# Fitting a nanobody to a mixed polar and hydrophobic site on SprT

This site on the bacterial protein SprT poses a problem of mixed chemistry. Leucine and tryptophan side chains lie among arginines, lysines, glutamates and exposed backbone, so a binder has to cover greasy surface without stranding polar groups away from water.

Target sequence: MSATPAQLVALLQQRVEACFVQAEARLGRTFPRPRIYCNMRGRAAGSARLQTWELRFNPALYQANQQAFLDEVVPHEVAHLLVHALWGEHSGEGRGKNRVLPHGKQWQSVMREVFGLEPRTTHSFDLAVLAQRTVPYRCHCQQHQLSIRRHNKVVRGEARYHCRRCKQPLERERPEPEPEQ

Starting nanobody (VHH): QVQLVESGGALVQPGGSLRLSCAASGFTSSDYFARWYRQAPGKEREWVAAISAGGGFKTYEDSVKGRFTISRDDARNTVYLQMNSLKPEDTAVYYCAALEMEEDPETGRDKLVDHWGQGTQVTVSS

Backbone model:
């Protein structure tokens, strides 16, 4: 059963609240609740605005990948707010051993100890990649996966791609889309 | 080893003021998050106030907001709770707590470790 846009926003807000309840239980204090915006665009799944105490989420990426967003993106961004509340002026601007990096050991300890989640290595963690789609194409000898960007160029007549092995043009493999006018 | 020692608890009349101190020792840096709790007789310990490392982010329980102020002096490694407009309901043992990050020697991962003081008694009575 797919949720409506309003239901999706409500679930997101409920997940944020649950993360703060977990944090309050583990850390023995209350935290103010952030403003939540679900209006981000582009490739990033979410953002924590530390100075204004805000969370921002990408609705297109959320809709495309609902469970992973709730399970991983929300606690990831809440953890940034918690790190700011716990370590404050050291966040991202300290020197030496007191430096608080965005995905450093403070953030990692919060993810593990508050949320029970294993933090990912920084350069491999981009939830936009998890939501990124590819479109199957085929030549005479093998199957290919084109990015949405390349696929769109083919559809618009702006590009044509060829297999490096067999030199044949790539064609969309058995598409079964519903046409959009 | 980390130690927290509270002081400044006293008997005061309603409307009076007190300043509690929490002297911290054994930390390798001022990179700890500090909190005050209180426990009235026969009741559960409750959170009162919190201050971030470095002092820039402060929060308070609703019933003390506007009356209590948490602060820290990192040069003296001390956390304070200024309590104004005291009420009989503020009668409790007040505890200082500090949260720091320590490396777990078995895993090499950083863990959040709480340290607690032994408490100081505040009594608000006519």

All structures and outcomes here were computed, and none was confirmed by experiment. Numbering runs sequentially along each chain rather than following an antibody scheme, and every mutation is in the binder.

## Round 1: Positions 30, 33 and 101

Serine 30 went to aspartate and phenylalanine 33 to tyrosine in CDR1, and methionine 101 to leucine in CDR3. Ser30 had no steady partner, Phe33 lay against target Arg29 and Leu86, and Met101 against target Lys105, Gln106 and Ser109.

The binder bearing these mutations outperformed the starting design in the prediction and became the running best. Tyr33 added a hydrogen bond to target Arg29, Leu101 traded target Ser109 for Trp87, and Asp30 only grazed the target. Either the new bond or the tryptophan contact may have helped.

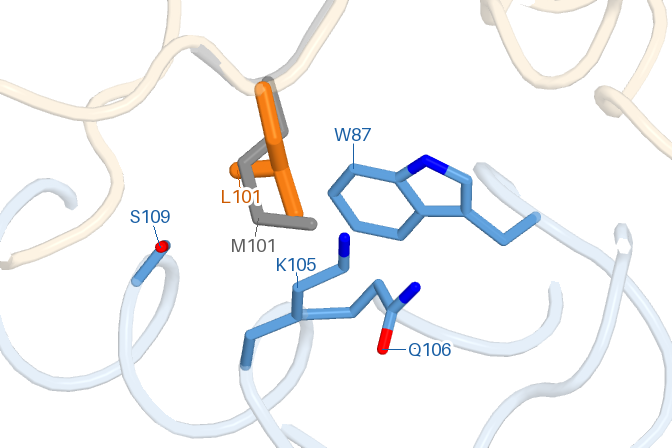
Methionine 101 to leucine near target Trp87, Lys105, Gln106 and Ser109, with the old side chain gray, the new one orange and target residues blue. The close-ups each come from a single predicted structure, whose polar contacts are dashed; the description keeps to bonds found in a majority of the models.

## Round 2: Positions 59 and 110

Threonine 59 went to serine in CDR2, and aspartate 110 to threonine in CDR3. Thr59 had touched and hydrogen-bonded to target Arg29, while Asp110 rested on target Lys105 and bonded through its backbone to Ser109.

By the model's reckoning, this variant was a stronger binder than the running best, and it was carried forward. Ser59 kept the arginine bond, and Thr110 added hydrogen bonds to target Ser109 and the Lys105 backbone. Neither mutation was tested alone, so the credit could not be assigned.

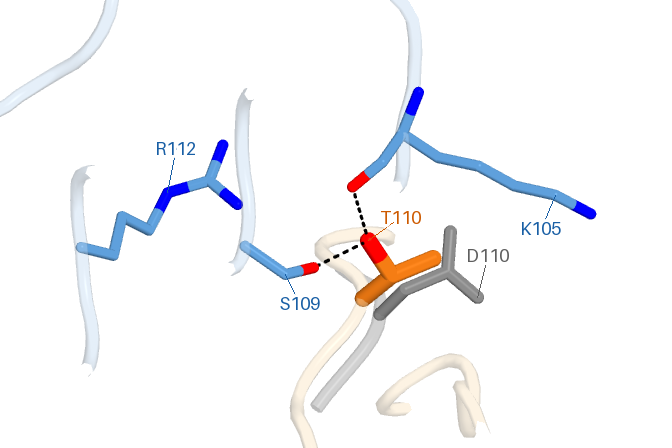
Aspartate 110 to threonine near target Lys105, Ser109 and Arg112.

## Round 3: Position 33

Tyrosine 33, which hydrogen-bonded to target Arg29 and leaned on Leu86, went to proline.

With this mutation, predicted recognition of the target improved greatly, giving a new running best. Pro33 gave up the hydrogen bond but sat against both target Leu86 and Trp87. Binder Arg35, Phe57 and Leu99 gained contacts with target Arg29, Pro32 and Trp87, respectively. The compact, rigid ring probably let neighboring side chains settle closer.

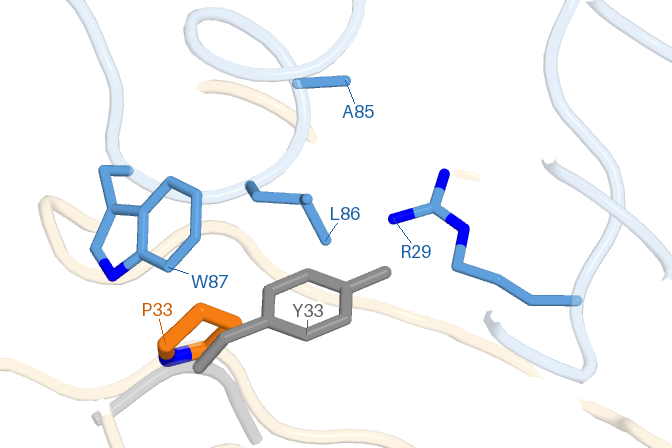
Tyrosine 33 to proline near target Arg29, Ala85, Leu86 and Trp87.

## Round 4: Position 54

Glycine 54 in CDR2, which just brushed target Trp87, went to asparagine.

For this variant, the modelled interface bound about the same, and the running best stayed. Asn54 made a backbone-to-backbone hydrogen bond with target Trp87, which perhaps only replaced a bond to water.

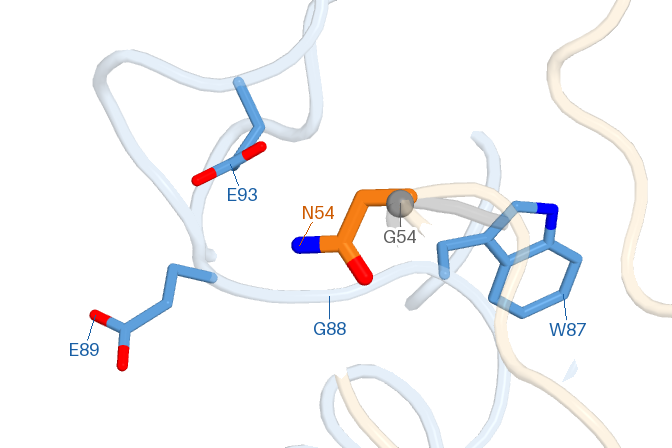
Glycine 54 to asparagine near target Trp87, Gly88, Glu89 and Glu93.

## Round 5: Position 28

Threonine 28 in CDR1, which had no lasting target contact, went to aspartate.

Following this mutation, the complex was predicted to be about equally stable, and the change was not kept. Asp28 found no partner either, as expected for a position outside the interface.

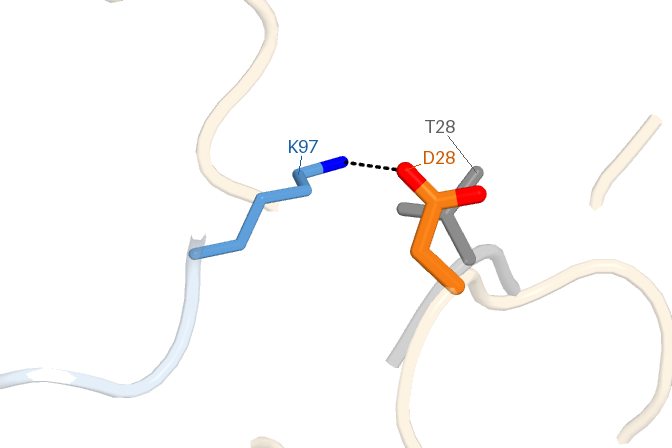
Threonine 28 to aspartate, shown with target Lys97.

## Round 6: Positions 52, 54 and 59

In CDR2, serine 52 and glycine 54 both went to valine, and serine 59 to glutamate. The old residues had, respectively, touched target Leu86, brushed Trp87 and hydrogen-bonded to Arg29.

The binder bearing this trio was predicted to underperform the running best. The valines added contacts with target Ala85, Trp87 and Glu93, but Glu59 scarcely reached Arg29 despite its opposite charge. Binder Phe57 also lost target Pro32 and Trp53, suggesting that the added bulk disturbed the loop's fit.

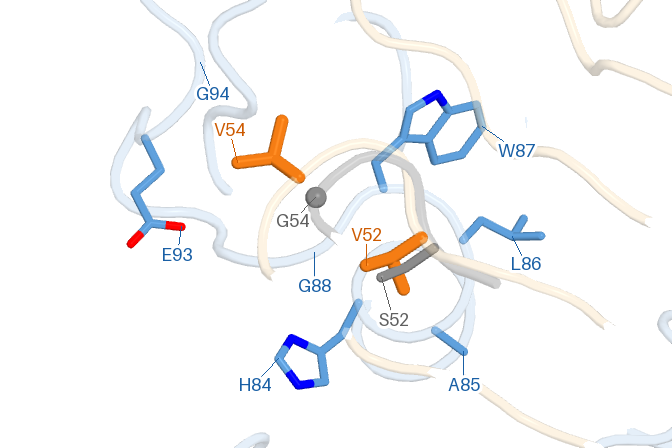
Serine 52 and glycine 54 to valine near target Ala85, Leu86, Trp87 and Glu93.

## Round 7: Positions 59 and 112

Serine 59, the partner of target Arg29, went to asparagine, and leucine 112 in CDR3 to lysine. Leu112 had nestled against target Trp87, Ser109 and Glu113, with its backbone bonded to Arg26.

By the model's reckoning, this variant was a far weaker binder than the running best. It could not be placed reliably, so no new contacts could be read. A charge forced into the leucine's hydrophobic seat was a plausible cause, though Asn59 may have contributed.

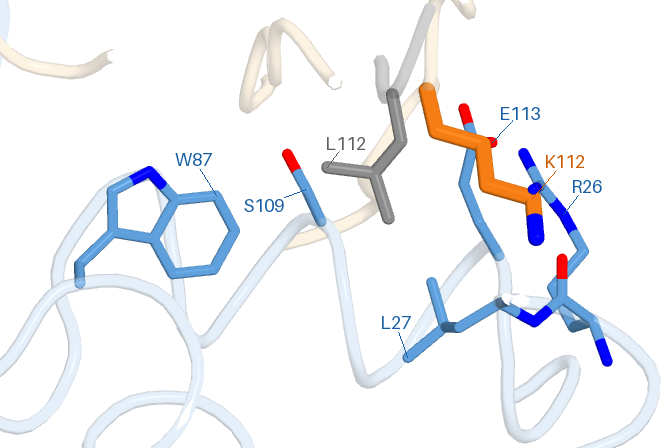
Leucine 112 to lysine, laid onto the earlier pose near target Arg26, Trp87 and Glu113.

## Round 8: Positions 28, 33 and 111

Threonine 28 went to serine, proline 33 to valine, and lysine 111 in CDR3 to tyrosine. Thr28 had been free, Pro33 covered target Leu86 and Trp87, and Lys111 skimmed target Ser109 and Glu113.

With these mutations, predicted recognition deteriorated. Each position kept much the same contacts, but the binder shifted, and its Arg35, Phe57 and Leu99 each lost some packing. Valine may have supplied proline's greasiness without its backbone constraint, although that change was not isolated.

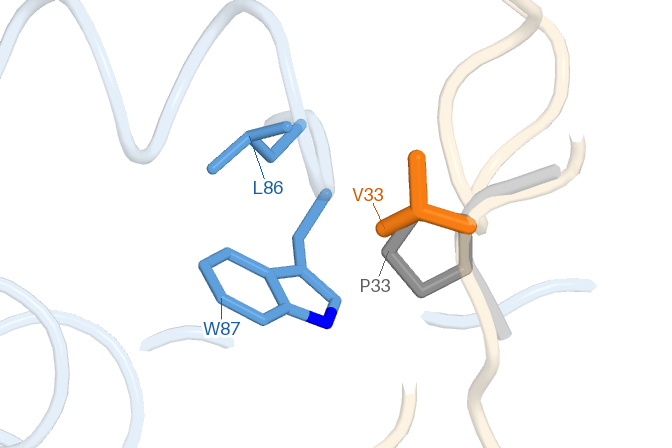
Proline 33 to valine near target Leu86 and Trp87, with the old binder laid onto the new pose.

## Round 9: Positions 101 and 112

Leucine 101 went to histidine and leucine 112 to serine. Both had touched target Trp87 and the helix carrying Gln106 and Ser109.

For this variant, the interface was predicted to bind far worse, and no dependable arrangement emerged. Replacing two leucines with polar residues probably stripped the tryptophan of much of its hydrophobic cover.

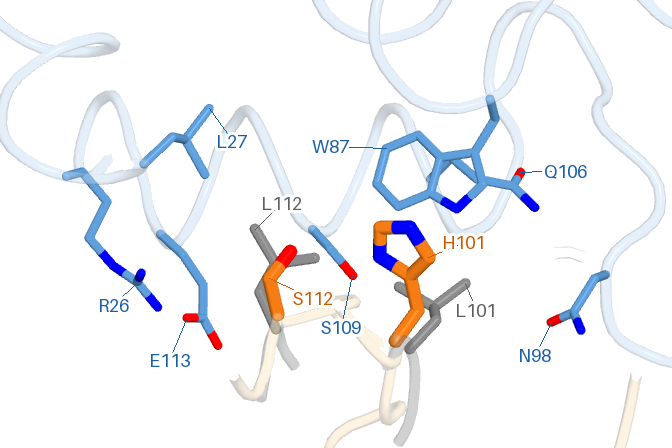
Leucine 112 to serine and leucine 101 to histidine, laid onto the earlier pose near target Trp87, Gln106 and Ser109.

## Round 10: Positions 33, 35 and 112

Proline 33 and arginine 35 in CDR1 both went to valine, and leucine 112 to glutamate. Pro33 and Leu112 had contacted target Trp87, while Arg35 bonded to the target's Leu27 backbone and lay against Arg29.

Following these mutations, the computed complex was far less stable, with no trustworthy geometry. Valine cannot make arginine's side-chain hydrogen bond, and Glu112 would bring negative charge beside target Glu113, so several penalties may have combined.

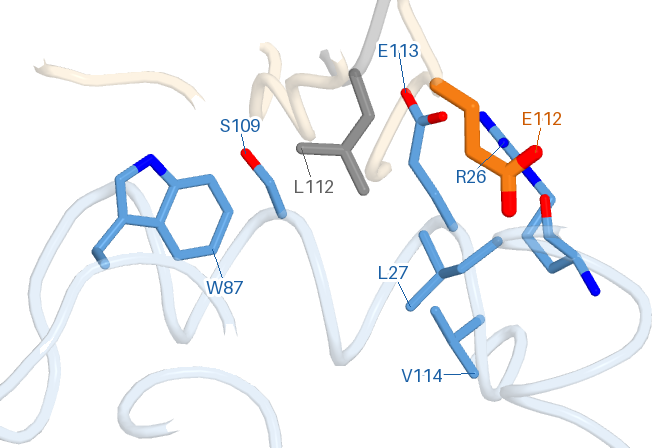
Leucine 112 to glutamate, laid onto the earlier pose near target Arg26, Trp87 and Glu113.

## Round 11: Positions 102 and 110

In CDR3, glutamate 102 went to lysine and threonine 110 back to aspartate. Glu102 had no regular partner, whereas Thr110 hydrogen-bonded to target Lys105 and Ser109.

The binder bearing this pair performed like the running best in the prediction and was not adopted. Lys102 stayed unengaged, and Asp110 touched target Lys105 without the hydrogen bonds. Those bonds apparently mattered little, unless Lys102 offset their loss.

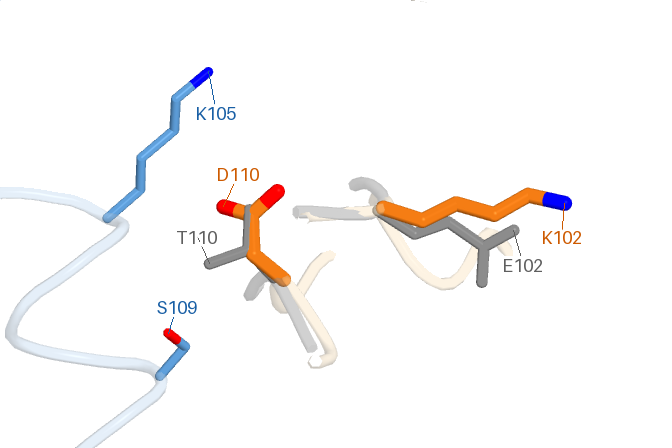
Threonine 110 to aspartate and glutamate 102 to lysine, shown with target Lys105 and Ser109.

## Round 12: Positions 33 and 52

Proline 33 went to phenylalanine and serine 52 to leucine. Both had rested on target Leu86, and the proline also on Trp87.

By the model's reckoning, this variant was a far weaker binder than the running best, and its placement was uncertain. The starting design had accommodated Phe33, so the trouble may have been losing proline while crowding two large side chains onto one spot.

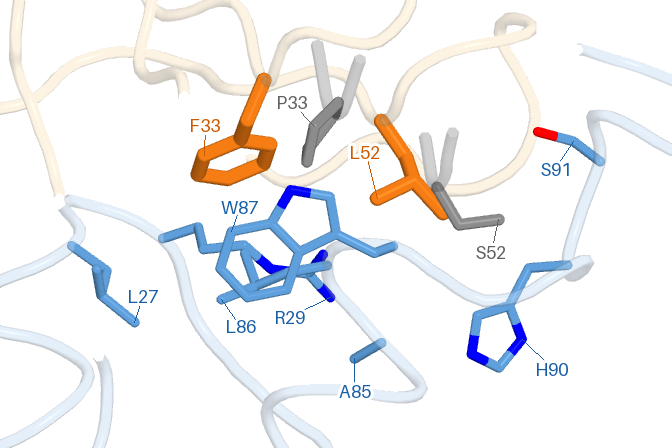
Serine 52 to leucine and proline 33 to phenylalanine near target Arg29, Leu86 and Trp87.

## Round 13: Positions 50 and 101

Alanine 50 in CDR2 and leucine 101 both went to glutamine. Ala50 had touched target Arg29, and Leu101 target Trp87, Lys105 and Gln106.

With these mutations, recognition was expected to deteriorate. Gln50 hydrogen-bonded to the target's Ala85 backbone and Gln101 to its Trp87, but binder Arg35, Trp47 and Phe57 lost packing. The new bonds seemingly failed to repay a looser fit.

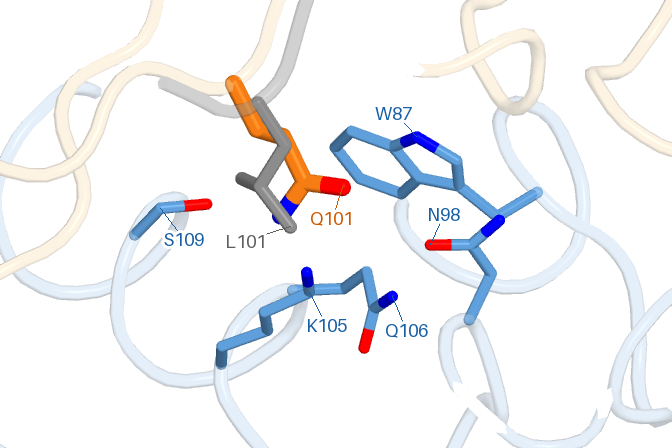
Leucine 101 to glutamine near target Trp87, Lys105 and Gln106.

## Round 14: Positions 33 and 112

Proline 33 and leucine 112, both in contact with target Trp87, each went to histidine.

For this variant, the modelled interface bound far worse, leaving no credible pose to inspect. Polar aromatic rings were probably poor substitutes for aliphatic side chains here.

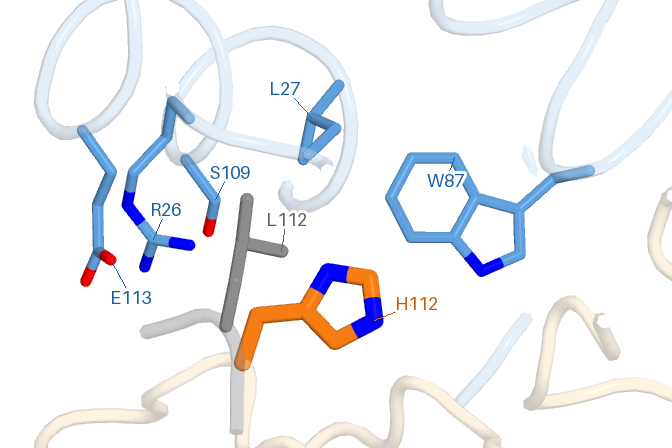
Leucine 112 to histidine, laid onto the earlier pose near target Arg26, Trp87 and Glu113.

## Round 15: Position 109

Arginine 109 in CDR3 went to threonine. It had formed a salt bridge with target Glu118 while lying against the like-charged target Arg112.

Following this mutation, the predicted complex was about equally stable, so the arginine stayed. Thr109 kept only the contact with target Arg112. Losing an attraction and a repulsion together may have cancelled out.

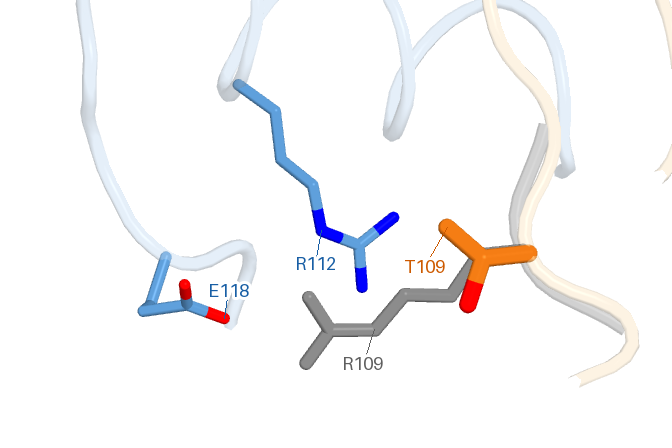
Arginine 109 to threonine near target Arg112 and Glu118.

## What this target wants from a binder

The best design overall came from round 3. It carried Asp30, Pro33, Ser59, Leu101 and Thr110, and was predicted to bind far better than the start, with a confidently modelled interface.

Final sequence: QVQLVESGGALVQPGGSLRLSCAASGFTSDDYPARWYRQAPGKEREWVAAISAGGGFKSYEDSVKGRFTISRDDARNTVYLQMNSLKPEDTAVYYCAALELEEDPETGRTKLVDHWGQGTQVTVSS

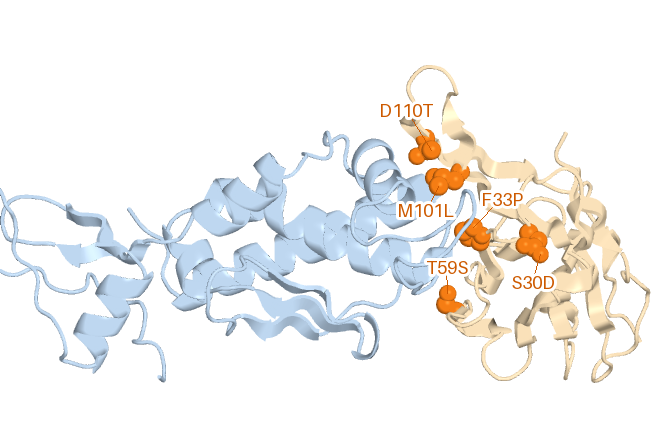
The final complex, with the target pale blue, the binder pale orange and side chains that differ from the start as orange spheres.

The predictions favored close aliphatic packing around target Leu86 and Trp87, supplied by binder Pro33, Leu99, Leu101 and Leu112. Proline had the clearest support because it was tested alone. Every variant lacking Leu112 fared far worse, though each carried other mutations.

Around target Leu27 to Thr30, the favored design used hydrogen bonds from binder Arg35, Tyr37 and Ser59 and packing from Trp47, while binder Phe57 covered target Pro32 and Trp53. The three aromatics were never varied. Binder positions 28, 54, 102, 109 and 110 each tolerated a substitution.

The predictions favored keeping binder positions 50, 52 and 59 small, and avoiding large rings at 33 and polar or charged residues at 101 and 112. Extra hydrogen bonds did not appear worth any sacrifice of snug packing.